Researcher: The target is a DUF4158 domain-containing protein from an uncultured Thiodictyon species.

Target sequence: MKRCWDEQELIEHWTFFAAEQPLLGNRTDRGRIGVAVLLKFFRINARFPRYHGDVPGPVLAFVGEQLSVPPVVWFDYDLTGRSSKRDR

Starting nanobody, numbered sequentially: QVQLVESGGGLVQAGGSLRLSCAASGIIFSDYYMAWYRQDPGKQRALVARINRQGKPAYDDSVKGRFTISRDNAKNTVHLQMNSLKPEDTAVYYCNAIRPGRGENYWGQGTQVTVSS

Modeller: All structures and binding outcomes here are computed, and none are measured.

Researcher: Binder Tyr59 in CDR2 grazes target Phe17. In CDR3, Pro100 rests against target Glu7, Leu10, Ile11 and Phe62, and Arg102 forms a salt bridge with Glu7. Tighter or looser binding after Tyr59Phe/Pro100Met/Arg102Lys?

Modeller: Much looser, by prediction. No reliable pose emerges, so the starting design stays. Replacing rigid proline may unsettle the loop, but no substitution is tested alone.

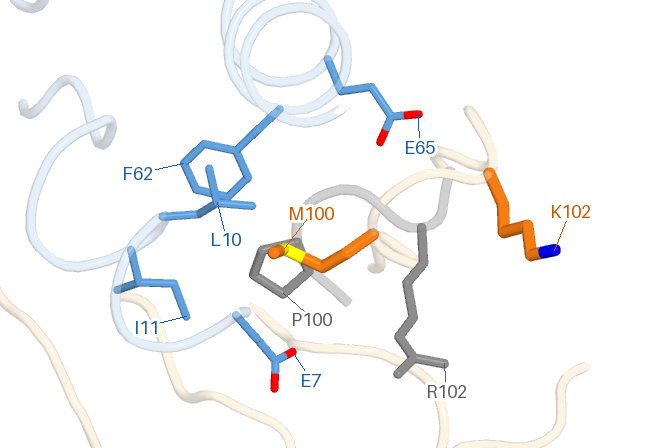
Pro100Met/Arg102Lys near target Glu7, Ile11 and Phe62, with old side chains gray, new ones orange and target residues blue. Dashes in these pictures mark polar contacts in a single prediction; the text goes by what most predictions agree on, which may be fewer bonds.

Researcher: Binder Asn52 and Lys56 in CDR2 make no lasting contact, while Ile98 in CDR3 meets target Phe62 and Glu65. True or false: Asn52Ser/Lys56Phe/Ile98Leu strengthens binding.

Modeller: True, predicted binding improves, making this variant the running best. The pose shifts: Ser52 hydrogen-bonds to target Glu7, Phe56 lies against Gln8, and Leu98 retains Glu65. Binder Arg53 and Gln54 gain backbone hydrogen bonds with Glu7, and Tyr33 reaches target Phe62. Engaging CDR2 probably outweighs the loss of some framework contacts, including bonds to target Ala18.

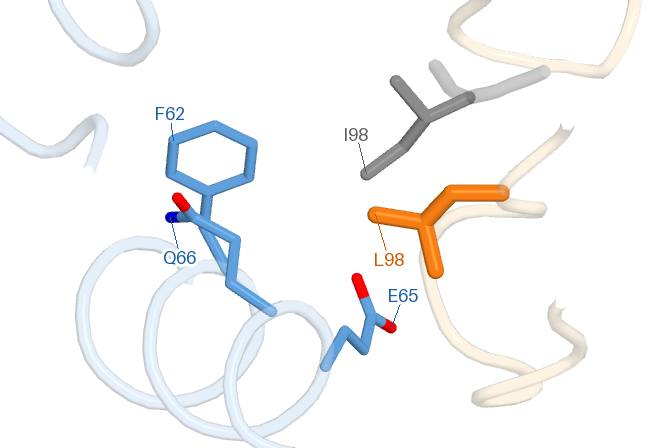
Ile98Leu beside target Phe62, Glu65 and Gln66.

Researcher: Binder Pro100 now only brushes target Glu65. What is the impact of Pro100Thr?

Modeller: Predicted binding strength is essentially unaffected, so proline stays. Thr100 touches target Phe62, perhaps with too little nonpolar surface to matter.

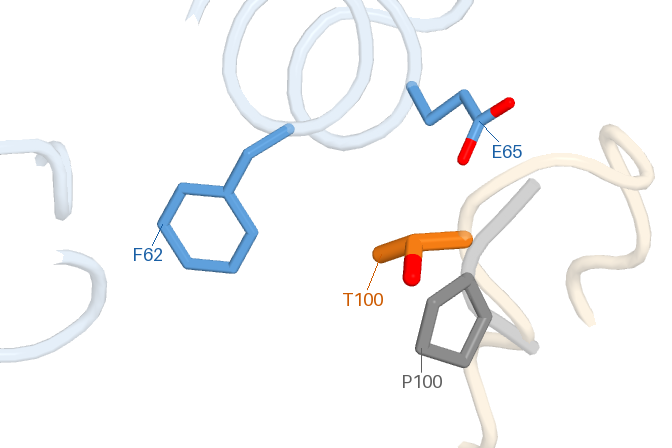
Pro100Thr beside target Phe62 and Glu65.

Researcher: Binder Tyr33 in CDR1 contacts target Glu7 and Phe62. Leu98 lies against target Glu65, which Arg99 skims. Suppose Tyr33Leu/Leu98His/Arg99Ser were present. Would this be a poorer binder?

Modeller: Yes, a far poorer one in the predictions, with no dependable pose, and it is dropped. Losing the tyrosine ring or a positive charge near glutamate could each contribute.

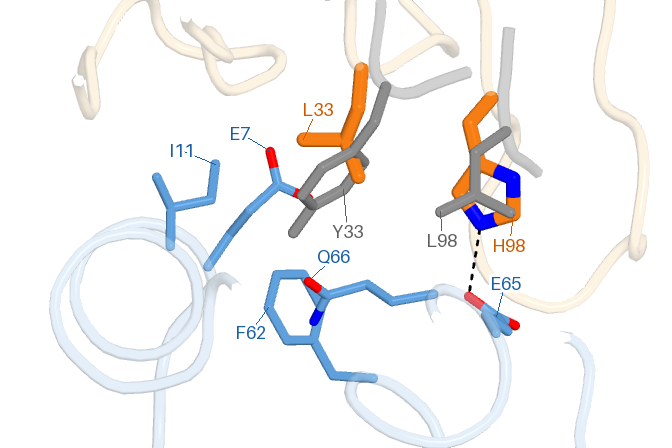
Tyr33Leu/Leu98His near target Glu7, Phe62 and Glu65.

Researcher: In CDR2, Arg50 leans on target Ile11 and Pro57 grazes it. In CDR3, Gly101 makes a backbone hydrogen bond with target Glu65. Good or bad for binding: Arg50Asn/Pro57His/Gly101Asn?

Modeller: Neither, the predictions say, so the running best stands. Asn50 hydrogen-bonds to target Thr15, His57 still grazes Ile11, and Asn101 keeps the backbone bond. Binder Gly103 and Asn105 add bonds to target Glu65, while Ser52 gains contact with Ile11 and Ala58 loses it. The exchanges may cancel.

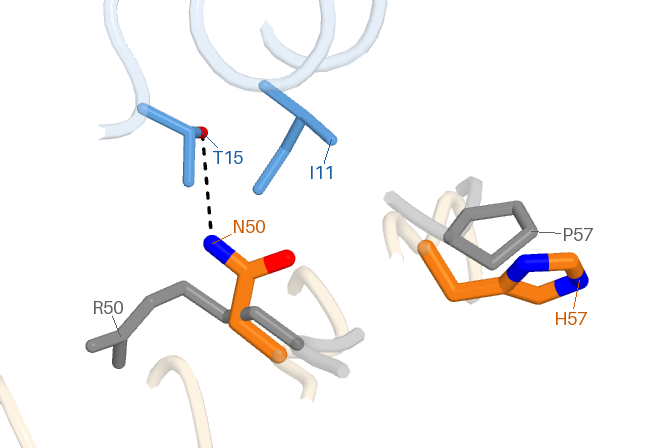
Arg50Asn/Pro57His beside target Ile11 and Thr15.

Researcher: Binder Ser52 hydrogen-bonds to target Glu7, Ala58 sits against Ile11 and Phe17, and Gly103 brushes Glu65. How's binding affected by Ser52Gly/Ala58Glu/Gly103Thr?

Modeller: Very negatively, as modelled. The pose is uncertain and the variant is discarded. Plausible costs include removing serine's hydroxyl and pushing a charge against a nonpolar patch.

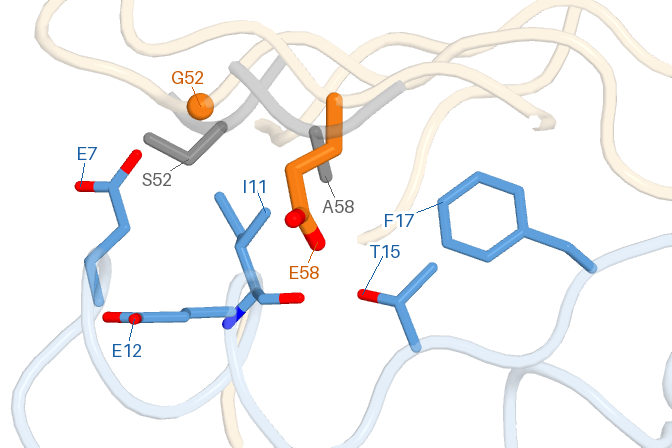
Ala58Glu/Ser52Gly near target Glu7, Ile11 and Phe17.

Researcher: Binder Tyr33 spans target Glu7 and Phe62. Tighter or looser after Tyr33Lys?

Modeller: Predicted to be far looser, without a credible pose, so tyrosine stays. Lysine could in principle pair with glutamate, but a flexible, charged chain apparently cannot replace a broad ring against target Phe62.

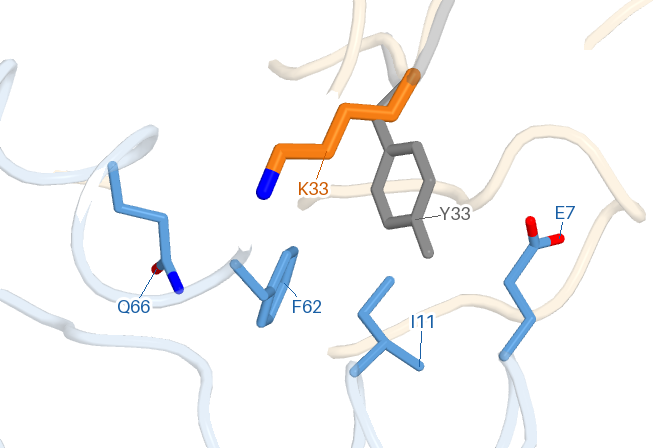
Tyr33Lys laid onto the earlier design's pose, near target Glu7 and Phe62.

Researcher: Binder Ser52 bonds to target Glu7, Tyr59 skims Phe17, and Leu98 contacts Glu65. True or false: Ser52Gln/Tyr59Phe/Leu98Gly strengthens binding.

Modeller: False; predicted binding gets much weaker, no pose is trustworthy, and nothing carries forward. Glutamine may be too long for serine's place, and glycine removes leucine's packing surface, though their effects cannot be separated.

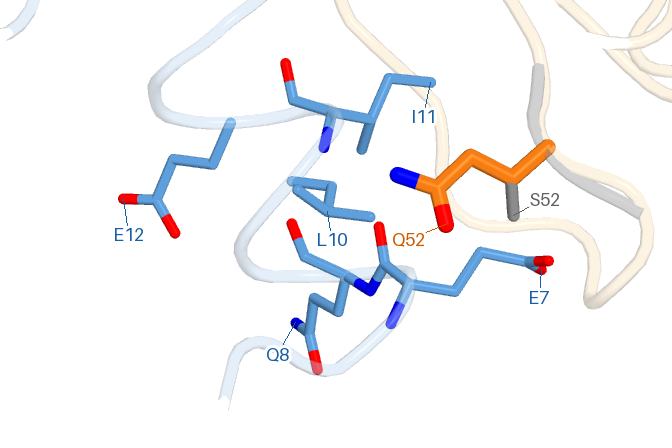
Ser52Gln laid onto the earlier design's pose, near target Glu7, Gln8 and Ile11.

Researcher: With binder Tyr33 against target Glu7 and Phe62, what is the impact of Tyr33Ile?

Modeller: Predicted binding strength decreases, and the running best holds. Ile33 touches target Glu7 and Ile11 but misses Phe62. Binder Ser52 and Gln54 lose their hydrogen bonds to Glu7, and Arg45 loses its bond to target Gln21, although new bonds form with target Gln66 and Ala18. Hydrophobicity alone seems insufficient: the ring's reach may hold CDR2 in position.

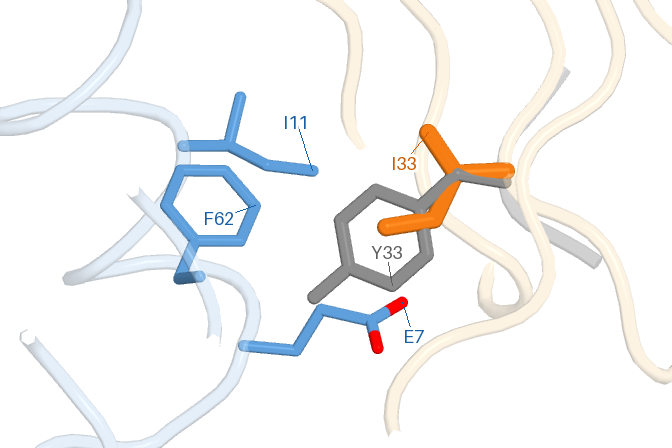
Tyr33Ile beside target Glu7, Ile11 and Phe62.

Researcher: Binder Arg53 holds target Glu7 through a salt bridge and a backbone hydrogen bond. Phe56 meets target Gln8, and Leu98 meets Glu65. Would Arg53Ile/Phe56Leu/Leu98Phe make a poorer binder?

Modeller: Yes, a much poorer one is predicted, with no settled pose, so it is set aside. Isoleucine cannot form the salt bridge, one possible cause among the three changes.

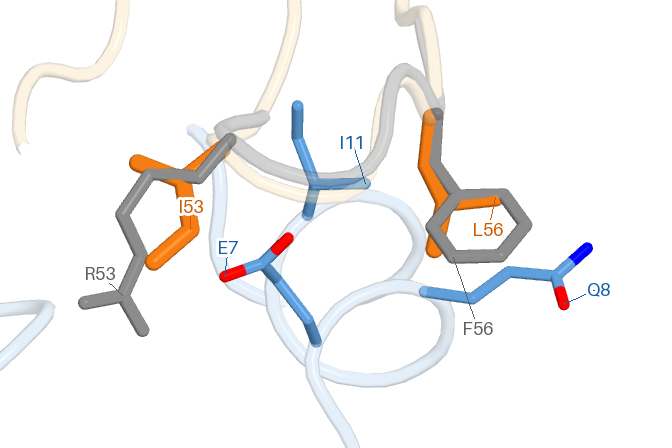
Arg53Ile/Phe56Leu laid onto the earlier design's pose, near target Glu7 and Gln8.

Researcher: Binder Gln54 touches target Glu7 and makes a backbone hydrogen bond with it. Pro100 and Asn105 in CDR3 graze target Glu65, and Asn105 also grazes Ser68. Good or bad: Gln54Lys/Pro100Phe/Asn105Gln?

Modeller: Good for predicted binding, and this becomes the running best. Phe100 spreads across target Phe62, Glu65 and Gln66, Lys54 preserves the Glu7 contacts, and Gln105 brushes Ser68. The ring's broader packing is a plausible reason, though lysine's charge near glutamate may also help.

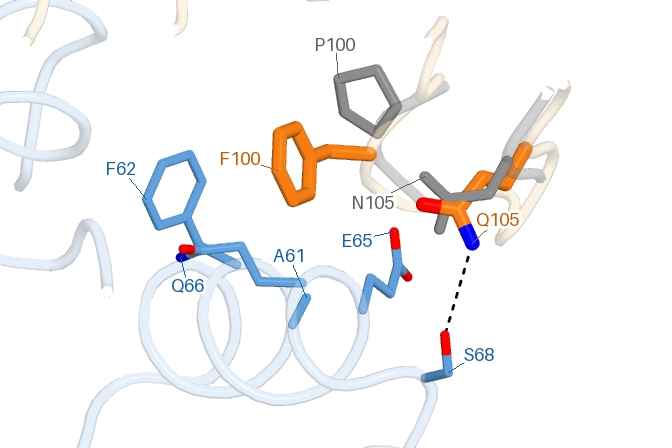
Pro100Phe/Asn105Gln near target Phe62, Glu65, Gln66 and Ser68.

Researcher: Binder Pro57 makes only glancing contact with target Ile11. How's binding affected by Pro57Thr?

Modeller: Positively, in the predictions, so Thr57 joins the running best. It touches target Ile11 just as lightly, and the contacts don't explain the gain.

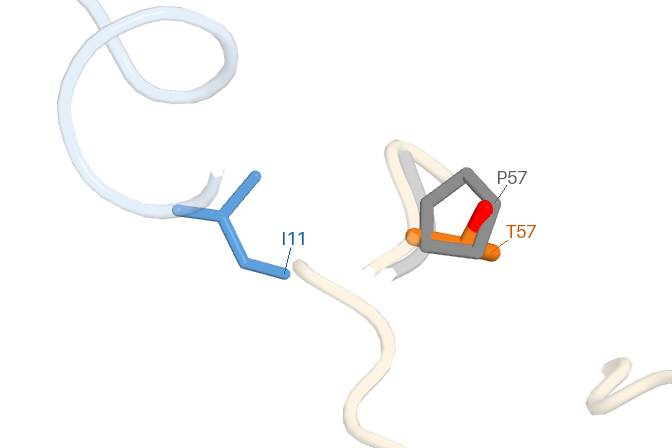
Pro57Thr beside target Ile11.

Researcher: Binder Tyr59 skims target Phe17, Leu98 contacts Glu65, and Phe100 covers Phe62, Glu65 and Gln66. Tighter or looser after Tyr59Asn/Leu98Gln/Phe100Trp?

Modeller: Far looser, as computed, so none is kept. Asn59 still skims target Phe17, and Gln98 hydrogen-bonds to the Glu65 backbone. Trp100 moves onto target Leu10, Pro58 and Ala61, keeping Phe62 but leaving Glu65 and Gln66. The larger ring may not fit phenylalanine's place, though the other substitutions could be responsible.

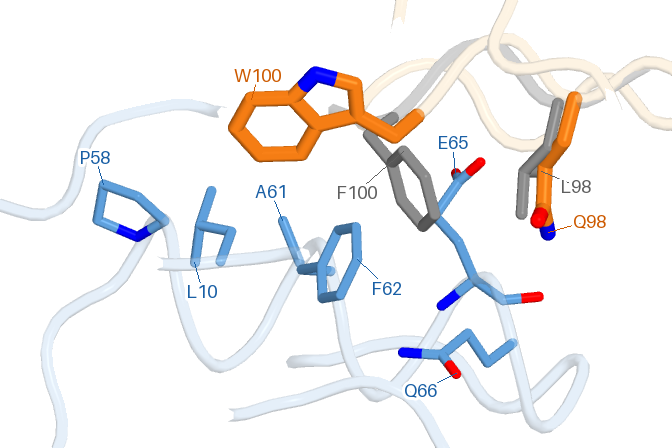
Phe100Trp/Leu98Gln near target Leu10, Pro58, Ala61, Phe62 and Glu65.

Researcher: Binder Arg53 pairs with target Glu7, Ala58 nestles against Ile11, Thr15 and Phe17, and Phe100 lies over Phe62, Glu65 and Gln66. True or false: Arg53Lys/Ala58Tyr/Phe100Asp strengthens binding.

Modeller: False; predicted binding drops sharply, with no convincing pose, and the running best remains. Tyrosine may crowd alanine's space, while aspartate replaces a ring with negative charge near target Glu65.

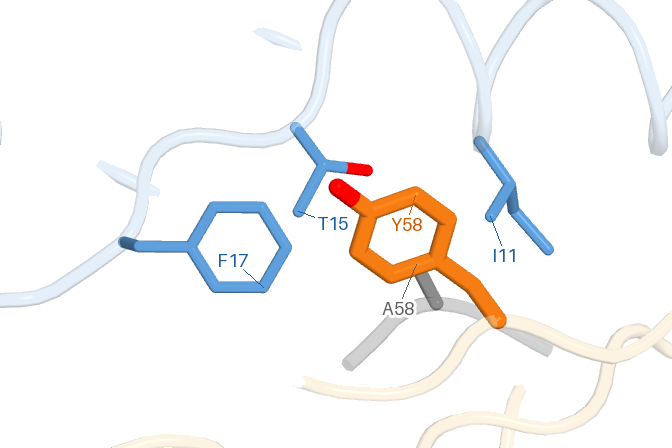
Ala58Tyr beside target Ile11, Thr15 and Phe17.

Researcher: Binder Lys54 and Gly103 make backbone hydrogen bonds with target Glu7 and Glu65 respectively, and Tyr59 grazes Phe17. What is the impact of Lys54Tyr/Tyr59Glu/Gly103Ser?

Modeller: Predicted binding strength falls steeply, so the variant is dropped. Tyr54 keeps the target Glu7 contacts and Glu59 still grazes Phe17, but Ser103 loses the Glu65 bond. That loss, together with a more negative binder facing the target's glutamates, may contribute.

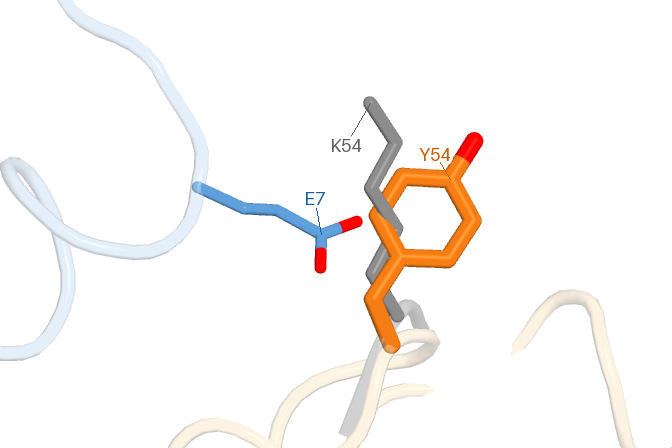
Lys54Tyr beside target Glu7.

Researcher: Binder Tyr33 contacts target Glu7 and Phe62, Arg50 rests on Ile11, and Ala58 meets Ile11, Thr15 and Phe17. Suppose Tyr33Ser/Arg50Glu/Ala58Gly were present. Would this be a poorer binder?

Modeller: Yes, far poorer by prediction, with no reliable pose, and it is not kept. It removes the ring, reverses a charge and strips away alanine's methyl group. The ring is a likely factor, given the single substitutions there.

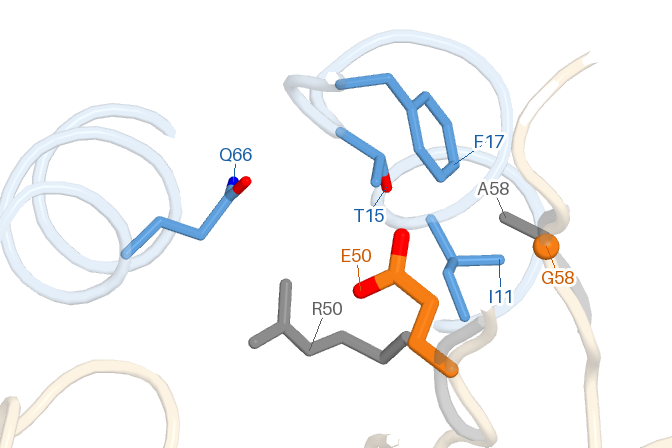
Arg50Glu/Ala58Gly laid onto the earlier design's pose, near target Ile11, Thr15 and Phe17.

Researcher: Which design is best overall?

Modeller: The one carrying Asn52Ser/Gln54Lys/Lys56Phe/Pro57Thr/Ile98Leu/Pro100Phe/Asn105Gln. It is predicted to bind far better than the start, with a confidently modelled interface.

Its sequence: QVQLVESGGGLVQAGGSLRLSCAASGIIFSDYYMAWYRQDPGKQRALVARISRKGFTAYDDSVKGRFTISRDNAKNTVHLQMNSLKPEDTAVYYCNALRFGRGEQYWGQGTQVTVSS

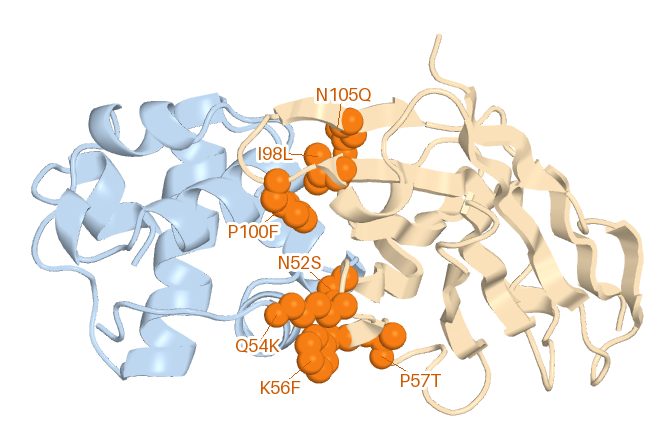
The whole final complex, with the target pale blue, the binder pale orange and side chains that differ from the start as orange spheres.

Researcher: What does this target want from a binder?

Modeller: The predictions favor surrounding target Glu7 with CDR2: serine's hydroxyl at binder position 52, arginine's charge at 53, and backbone hydrogen bonds from 53 and 54, with Phe56 covering target Glu7 and Gln8. They favor aromatic rings against target Phe62, from binder Tyr33 and Phe100. Along target Glu65, CDR3 supplies Leu98 for packing and glycines 101 and 103 for backbone bonds. Small binder Ala58 suits the patch formed by target Ile11, Thr15 and Phe17, with the framework resting on Phe17, Ala18 and Gln21.

Single substitutions give the clearest predicted preferences: keep tyrosine at 33, and choose threonine over proline at 57. Because other changes came in combinations, the remaining advice is tentative: avoid adding acidic side chains, enlarging Ala58, removing the charge at 53 or replacing Phe100 with tryptophan.